Biochemist: The target is a bacterial DUF2958 domain-containing protein.

Its sequence, possibly a single domain, is: MKLMTKELEKRFAEVGDQSQSSNPLIIAKFFAPSHSATWYATELDVENSICFGYVTGLAFDEWGTFSITELESLQLPFGLHVERDRFFKEIRFKELIKEQDIDLEHY

The starting nanobody, numbered sequentially rather than by an antibody scheme, is: QVQLVESGGGLVQVGGSLRLSCVVSGSIFDKRPMGWYRQAPGKRREMVADITENGRAFYAGSVKGRFTISRDNAKKTSYLQMNNVKPEDTGVYYCRLASILSYWGQGTQVTVSS

Structure prediction before any mutation:
């Protein structure tokens, strides 16, 4: 399953380098339907199909790089795959963390 | 089997410099980002720097302008140049070779003395 689109590539390019921001814009969200793992992307290296972002729901919630190609190749139980959240609206990282805390409290 | 071996840790005075190295051995190196993470006692592990195969680097805000990550793909090696070190840079530094679950080294201790 392809996780990256031409529209997303353009949007990552428009936003550009966010390395100087303490509150970067999250442009895309990828998730594993059968697991808690979620990849929030802030920057894209198109040539290597590598994102930089914030990863939650694995051993640790932490910043780092991750491979779009590797995510696309994952085979999850019951034939599931990592998906792009097609209804995701761009959000600043600090707002995302605040929203997740509020959402977790309501569940 | 993949092994990552860090070196270059030790004692350094505040304001000083130190260079860490990480050598990857085994058959799985190509086209993977490499990174450096650190953990101080009683704190969570945190990303310090990441670098892609073709050299694009990402830094934690706390180290921008002071630390530089680089790599030598022919030597399967990643470097972390630590300049103007501060007491809060003290911790165990781990090398990472990126994957879904990643490969990690054993860590090298960096201690910043006042």
């Amino acid at each position: 399953m392809k996780l990256m689109t031409k529209e997303l590539e353009k949007r990552f390019a428009e936003v550009g380098d966010q390395s100087q921001s303490s509150n970067p814009l999250i442009i895309a969200k990828f998730f594993a339907p059968s697991h808690s793992a979620t990849w929030y992307a802030t920057e894209l290296d198109v040539e290597n199909s590598i994102c930089f972002g914030y990863v939650t729901g694995l051993a640790f919630d932490e910043w780092g790089t991750f491979s779009i190609t590797e995510l696309e190749s994952l085979q999850l139980p019951f034939g599931l795959h990592v998906e792009r959240d097609r209804f995701f609206k761009e959000i600043r990282f600090k707002e995302l963390i605040k929203e997740q805390d509020i959402d977790l409290e309501h569940y | 089997q993949v092994q990552l071996v860090e070196s270059g840790g030790g004692l350094v005075q505040v304001g000083g410099s130190l260079r860490l190295s990480c050598v990857v051995s085994g058959s799985i190196f190509d086209k993977r980002p490499m990174g450096w993470y650190r953990q101080a006692p009683g704190k969570r592990r945190e990303m310090v720097a990441d670098i892609t195969e073709n050299g694009r680097a990402f830094y934690a805000g706390s180290v921008k302008g002071r630390f530089t990550i680089s790599r030598d793909n022919a030597k399967k090696t990643s470097y972390l140049q630590m300049n103007n070190v501060k007491p809060e840079d003290t911790g165990v530094y781990y090398c990472r070779l990126a994957s879904i679950l990643s490969y990690w080294g054993q860590g090298t201790q960096v201690t910043v003395s006042s």

Structural biologist: All structures and outcomes here are computed predictions, and real binding may differ.

Biochemist: The first step is R56F/S99H. The binder's Arg56, in CDR2, forms a salt bridge with target Glu43, hydrogen-bonds to the Leu44 backbone and rests against Asp45. Its Ser99, in CDR3, hydrogen-bonds to target Glu70. Is predicted binding poorer than the starting design's?

Structural biologist: Yes, far poorer, with no reliable placement on the target. Phenylalanine cannot make arginine's polar bonds, but either substitution could be responsible.

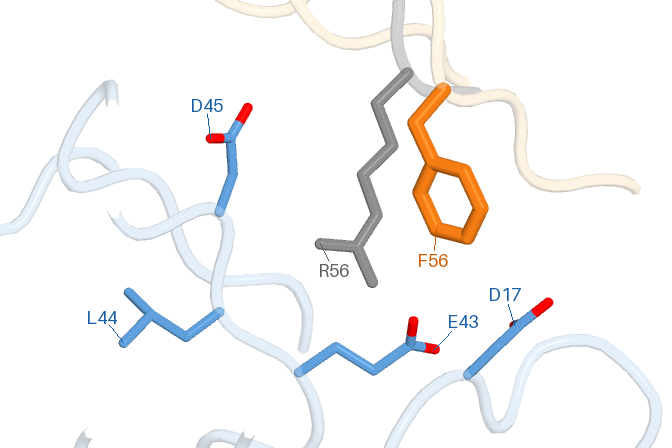
R56F near target Glu43, Leu44 and Asp45, with the old side chain gray, the new one orange and target residues blue. In every panel, a dashed line is a polar contact in that particular model; a bond that most other predictions lack is treated as absent in the text.

Biochemist: R56Y/R96K changes Arg56 again, along with CDR3's Arg96, which hydrogen-bonds to the backbone of target Thr65. Does that hurt predicted binding?

Structural biologist: Yes, severely, and the arrangement is uncertain. Tyrosine lacks the charge to pair with Glu43, and lysine offers fewer hydrogen bonds than arginine. Both may matter.

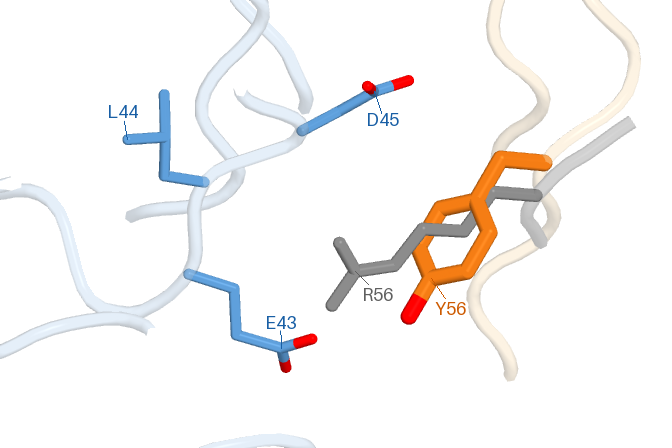
R56Y beside target Glu43, Leu44 and Asp45.

Biochemist: S99K/I100T alters the Glu70 partner Ser99 and its neighbour Ile100, which touches target Glu70 and Leu74 and bonds to Glu70 through its backbone. Bad news?

Structural biologist: Yes, predicted binding drops sharply, and no dependable complex emerges. Threonine offers Leu74 less nonpolar surface, and lysine may fit poorly despite its complementary charge.

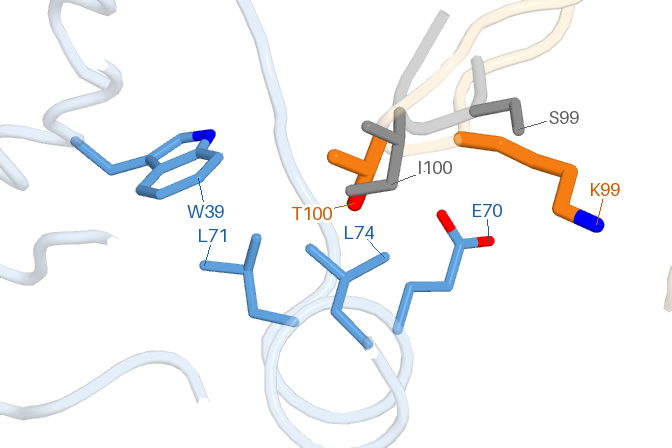
S99K/I100T with target Trp39, Glu70, Leu71 and Leu74.

Biochemist: P33A/I100R changes Ile100 and CDR1's Pro33, which lies against target Ile50 and Thr65. Would a colleague be right to expect weaker binding?

Structural biologist: Yes, the prediction is much weaker, with the binder's position unresolved. A charge beside Leu74 may be unwelcome, though this pair cannot separate that from losing the proline.

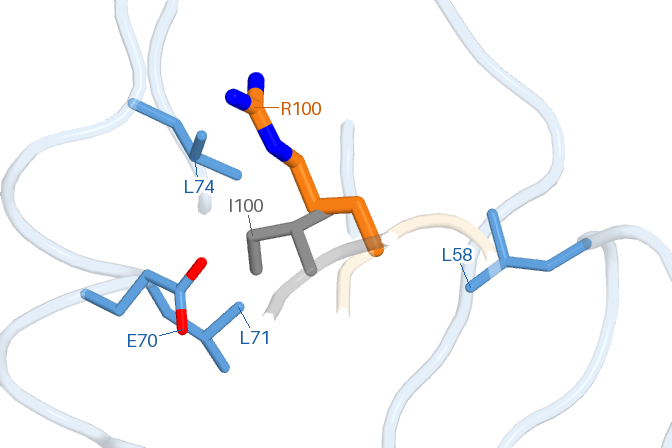
I100R among target Leu58, Glu70, Leu71 and Leu74.

Biochemist: In R32D/E53T, CDR1's Arg32 starts with a salt bridge to target Glu70, while CDR2's Glu53 only grazes target Asn48. Does modelled binding suffer?

Structural biologist: Yes, heavily, and there is no trustworthy structure. I suspect the charge reversal, since aspartate would repel Glu70, but it is not tested alone.

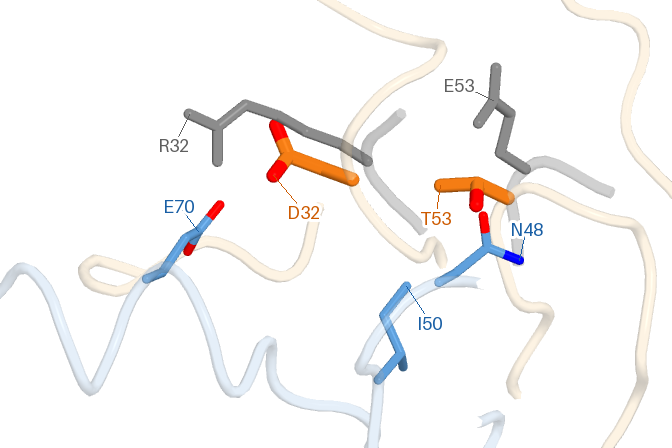
R32D/E53T near target Asn48, Ile50 and Glu70.

Biochemist: S99N changes only the serine that bonds to Glu70. Frankly, is that trouble?

Structural biologist: Yes, predicted binding falls a long way, and the docking is uncertain. Asparagine can also donate hydrogen bonds, so its shape or backbone preferences may be the problem.

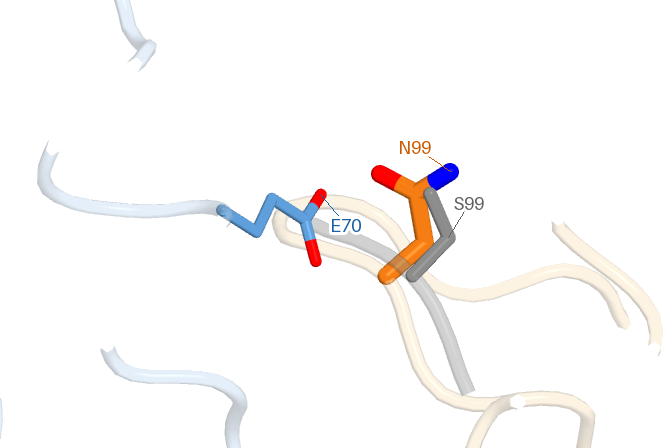
S99N beside target Glu70.

Biochemist: A98H/I100N replaces CDR3's Ala98, which just brushes target Thr65, and Ile100, against Glu70 and Leu74. Should I expect poorer binding than the best design so far?

Structural biologist: Yes, far poorer, with no credible binding geometry. Histidine may crowd the target's strand, while asparagine puts a polar group beside leucine.

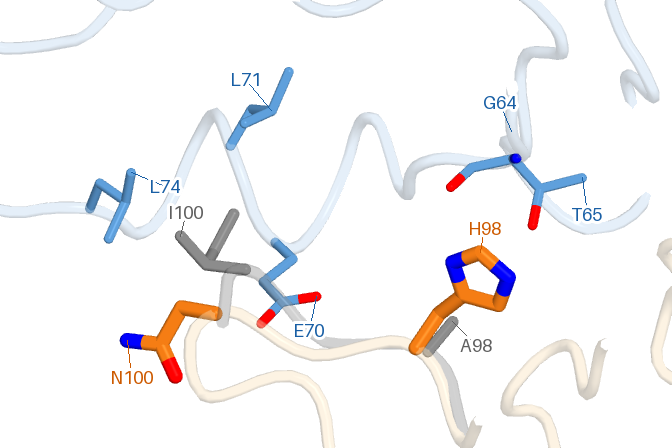
A98H/I100N superposed on the earlier complex, with target Gly64, Thr65, Glu70 and Leu74.

Biochemist: T52Y/I100N pairs that same asparagine with a change at CDR2's Thr52, which contacts target Ile50. Does it harm the prediction?

Structural biologist: Yes, greatly, and the placement stays unclear. Both I100N variants fare badly, consistent with a need for nonpolar contact there, although tyrosine's bulk could also interfere.

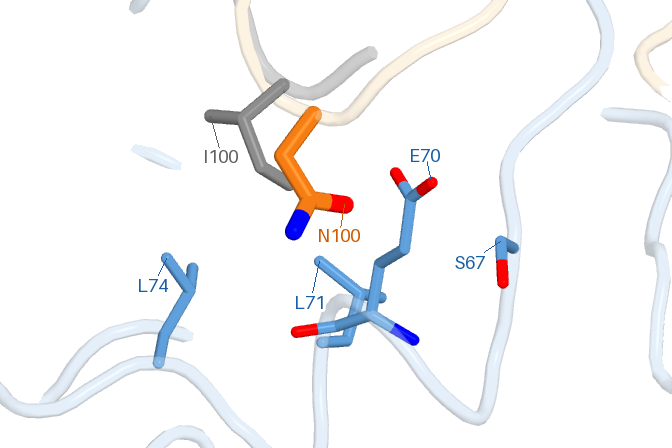
I100N near target Ser67, Glu70, Leu71 and Leu74.

Biochemist: F58M replaces the CDR2 ring that sits against target Glu43, Phe52 and Thr65. Is that bad for expected binding?

Structural biologist: Yes, very, and no convincing complex forms. Methionine is nonpolar too, but a flexible chain probably cannot cover those strand residues as a flat ring does.

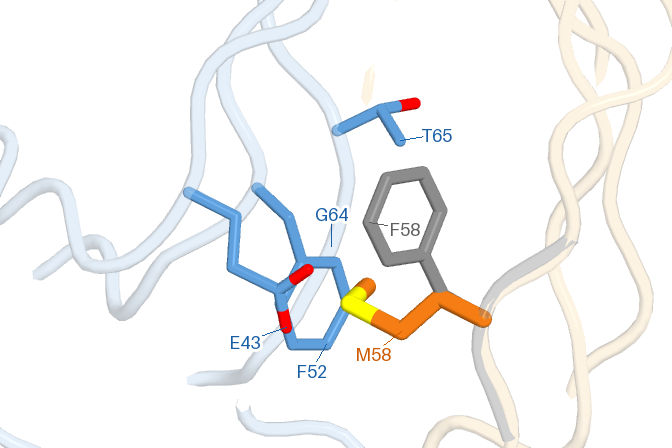
F58M overlaid on the earlier complex, with target Glu43, Phe52, Gly64 and Thr65.

Biochemist: F58V puts a short, branched side chain in that ring's place. Is this variant predicted to bind more weakly?

Structural biologist: Yes, much more weakly, with its orientation in doubt. Valine is probably too short to span the patch around target Phe52.

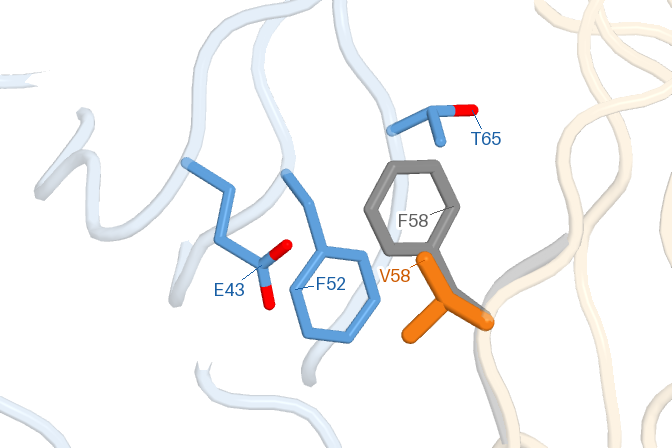
F58V overlaid on the earlier complex, with target Glu43, Phe52 and Thr65.

Biochemist: E53P replaces the glutamate that grazes target Asn48. Does it hurt predicted binding?

Structural biologist: No, it helps, and this becomes the best design so far. Pro53 settles against target Ile50, although Arg56 loses its contact with Asp45. Proline may help by adding nonpolar contact, stiffening CDR2 and removing a negative charge near an acidic surface.

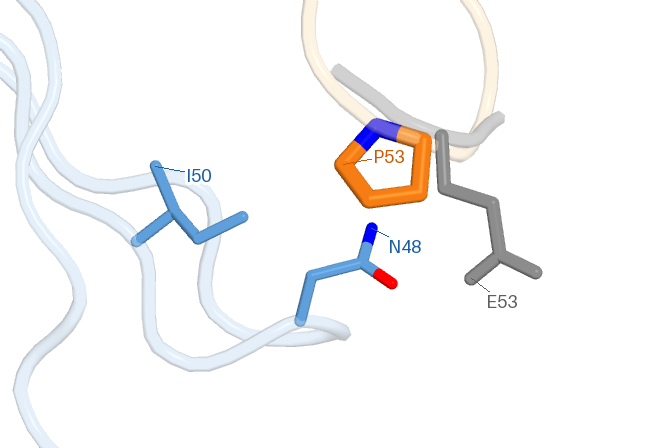
E53P beside target Asn48 and Ile50.

Biochemist: With Pro53 carried forward, F58L swaps out the ring on Glu43, Phe52 and Thr65. Honestly, is that bad news?

Structural biologist: Yes, modelled binding is far worse, and the fit cannot be trusted. Together with methionine and valine, this suggests that hydrophobicity alone is insufficient at 58.

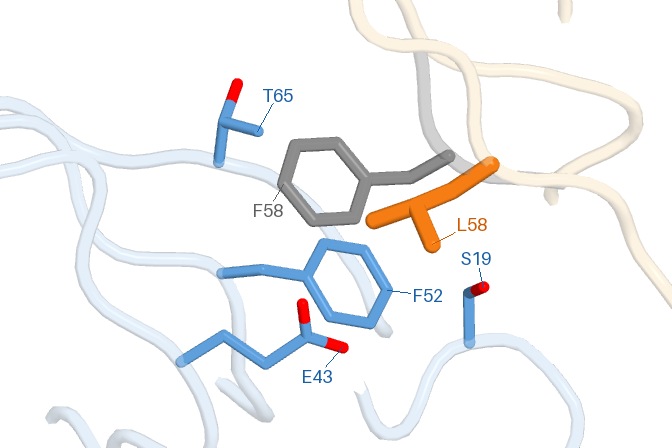
F58L with target Ser19, Glu43, Phe52 and Thr65.

Biochemist: P33T/S99R changes the proline on target Ile50 and Thr65 and the serine bonded to Glu70. Is it fair to expect weaker binding?

Structural biologist: Yes, the prediction is far weaker, without a well-defined complex. As with lysine, a positive charge at 99 is no guarantee near Glu70, though Thr33 may share the blame.

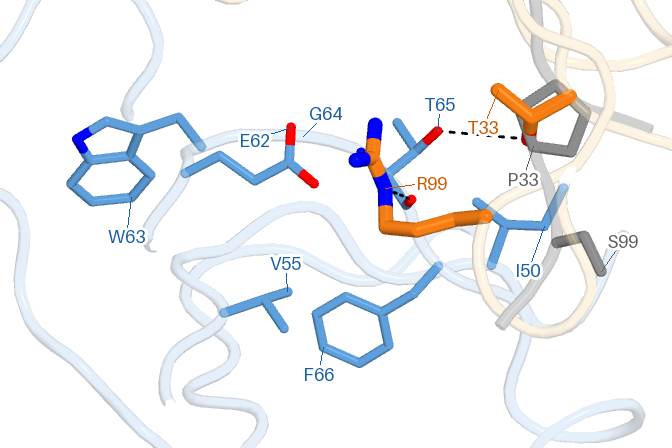
P33T/S99R near target Ile50, Val55, Glu62 and Thr65.

Biochemist: D50N/F58W changes Phe58 and CDR2's Asp50, which touches target Thr65 and hydrogen-bonds to its side chain and backbone. Does that damage predicted binding?

Structural biologist: No, it improves, and both substitutions are kept. Trp58 retains the ring contacts and adds a hydrogen bond to Glu43. Asn50 keeps both Thr65 bonds and also touches Gly64, while Arg56 regains Asp45. An aromatic donor and one less negative charge plausibly suit this surface, but their contributions cannot be separated.

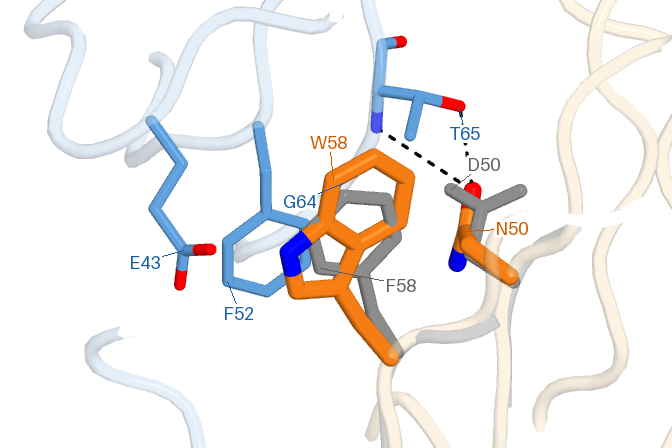
D50N/F58W with target Glu43, Phe52, Gly64 and Thr65.

Biochemist: S99L/I100V replaces Ser99, bonded to Glu70, and Ile100, which now touches target Leu71 as well as Glu70 and Leu74. Is that a setback?

Structural biologist: No, predicted binding is about the same, so neither is adopted. Leu99 lies against target Val55, Gly64 and Thr65, with a backbone-to-backbone bond to Thr65, and Val100 contacts Phe66, Glu70, Leu71 and Leu74. Arg96 trades its Thr65 bond for a salt bridge with Glu62, Pro53 reaches Asn48, and Arg56 leaves Asp45. The new contacts seem to offset the lost Glu70 hydrogen bonds.

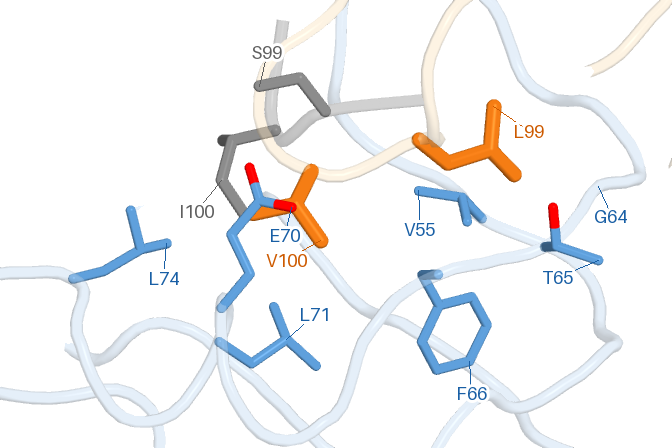
S99L/I100V among target Val55, Thr65, Phe66, Glu70 and Leu74.

Biochemist: P33A/N54T changes Pro33, on Ile50 and Thr65, and CDR2's Asn54, which hydrogen-bonds to target Glu47 and Asn48 in a helix. Is predicted binding poorer than for the best design so far?

Structural biologist: No, it is stronger, and both are carried forward. Ala33 keeps only Thr65. Thr54 rests against Glu47 and still bonds to Asn48, which Pro53 now touches too. CDR2 may sit more snugly, but the contacts do not clearly explain the gain. Alanine's tolerance here also points toward I100R as the earlier problem, albeit in a different background.

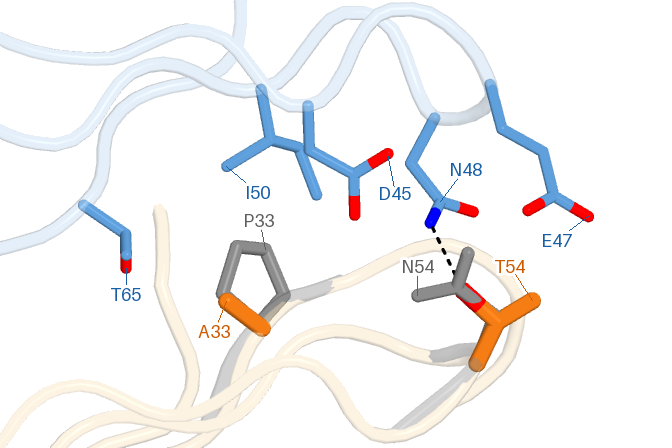
P33A/N54T with target Glu47, Asn48, Ile50 and Thr65.

Biochemist: T52H/R56N replaces Thr52, now touching target Ile50 and hydrogen-bonded to Asp45, and Arg56, on Glu43, Leu44 and Asp45. Does this hurt in the model?

Structural biologist: Yes, badly, and the binder docks differently. His52 bonds to Glu43 and touches Ser19 and Phe52, while Asn56 bonds to the Ser19 backbone. Losing the salt bridge while enlarging residue 52 probably dislodges CDR2.

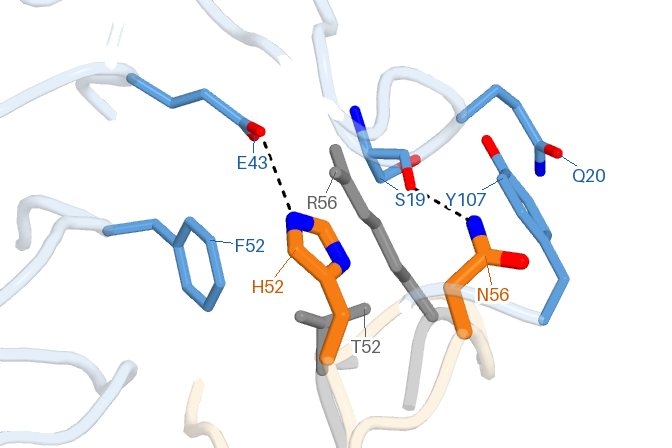
T52H/R56N with the previous binder superposed, near target Ser19, Gln20, Glu43 and Phe52.

Biochemist: N50D/R96L restores aspartate where Asn50 meets target Gly64 and Thr65, and replaces Arg96, bonded to the Thr65 backbone. Bad news for binding?

Structural biologist: Yes, the predicted loss is large. Asp50 keeps the Thr65 bonds but not the Gly64 contact, and Leu96 finds no stable partner. Thr54 also leaves Glu47, and Arg56 leaves Asp45. Earlier designs accommodate Asp50, so I suspect losing Arg96, perhaps compounded by the added negative charge.

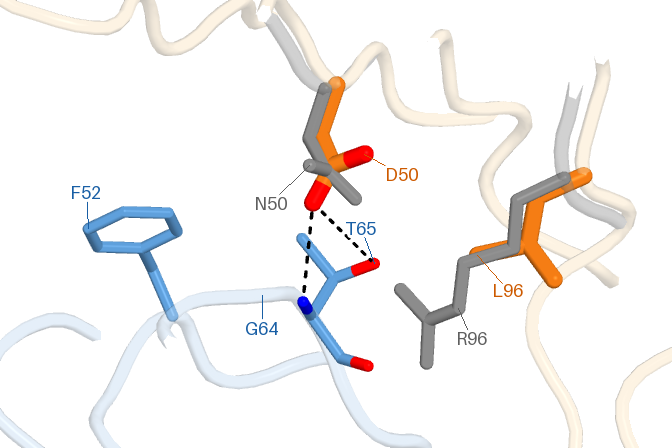
N50D/R96L near target Phe52, Gly64 and Thr65.

Biochemist: W58K/I100H replaces the tryptophan on Glu43, Phe52 and Thr65 and the isoleucine on Glu70, Leu71 and Leu74. Would you expect weaker binding?

Structural biologist: Yes, far weaker, with no reliable structure to inspect. Both substitutions put more polar side chains on nonpolar patches, and either could account for it.

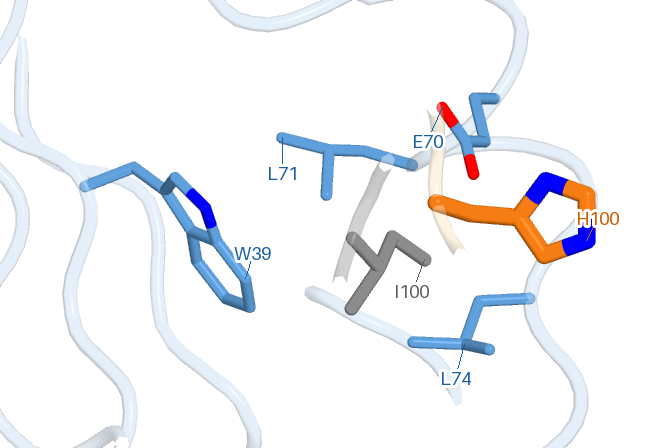
W58K/I100H superposed on the earlier complex, with target Trp39, Glu70, Leu71 and Leu74.

Biochemist: Which design comes out best overall?

Structural biologist: The one carrying P33A/D50N/E53P/N54T/F58W, which is predicted to bind far better than the start, with a confidently modelled interface.

Its sequence is: QVQLVESGGGLVQVGGSLRLSCVVSGSIFDKRAMGWYRQAPGKRREMVANITPTGRAWYAGSVKGRFTISRDNAKKTSYLQMNNVKPEDTGVYYCRLASILSYWGQGTQVTVSS

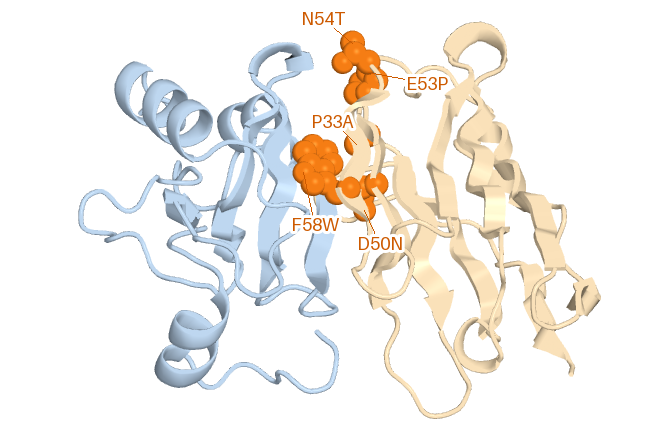
The final complex, with the target pale blue, the binder pale orange and side chains that differ from the start as orange spheres.

Biochemist: So what does this target want from a binder?

Structural biologist: The predictions favor an aromatic ring at binder position 58, over target Phe52, with tryptophan also bonding to Glu43. They favor keeping Arg32 opposite Glu70, Arg56 opposite Glu43 and Arg96 at the Thr65 backbone, though each is changed only in pairs. Position 50 suits a hydrogen-bonding partner for Thr65, asparagine in the best design. Compact residues fit at 33 and 52 to 54, especially Pro53 against Ile50.

Position 100 suits a branched nonpolar side chain against Leu71 and Leu74, and 99 takes serine, or leucine alongside Val100. The binder's framework residues Tyr37, Arg45 and Met47 contact target Phe52, Phe60, Glu62 and Trp63, but are never varied.

The predictions argue against nonaromatic residues at 58 and asparagine at 99. Less directly, they discourage basic residues at 99, polar ones at 100, bulky rings at 52 and extra negative charge facing this acidic surface.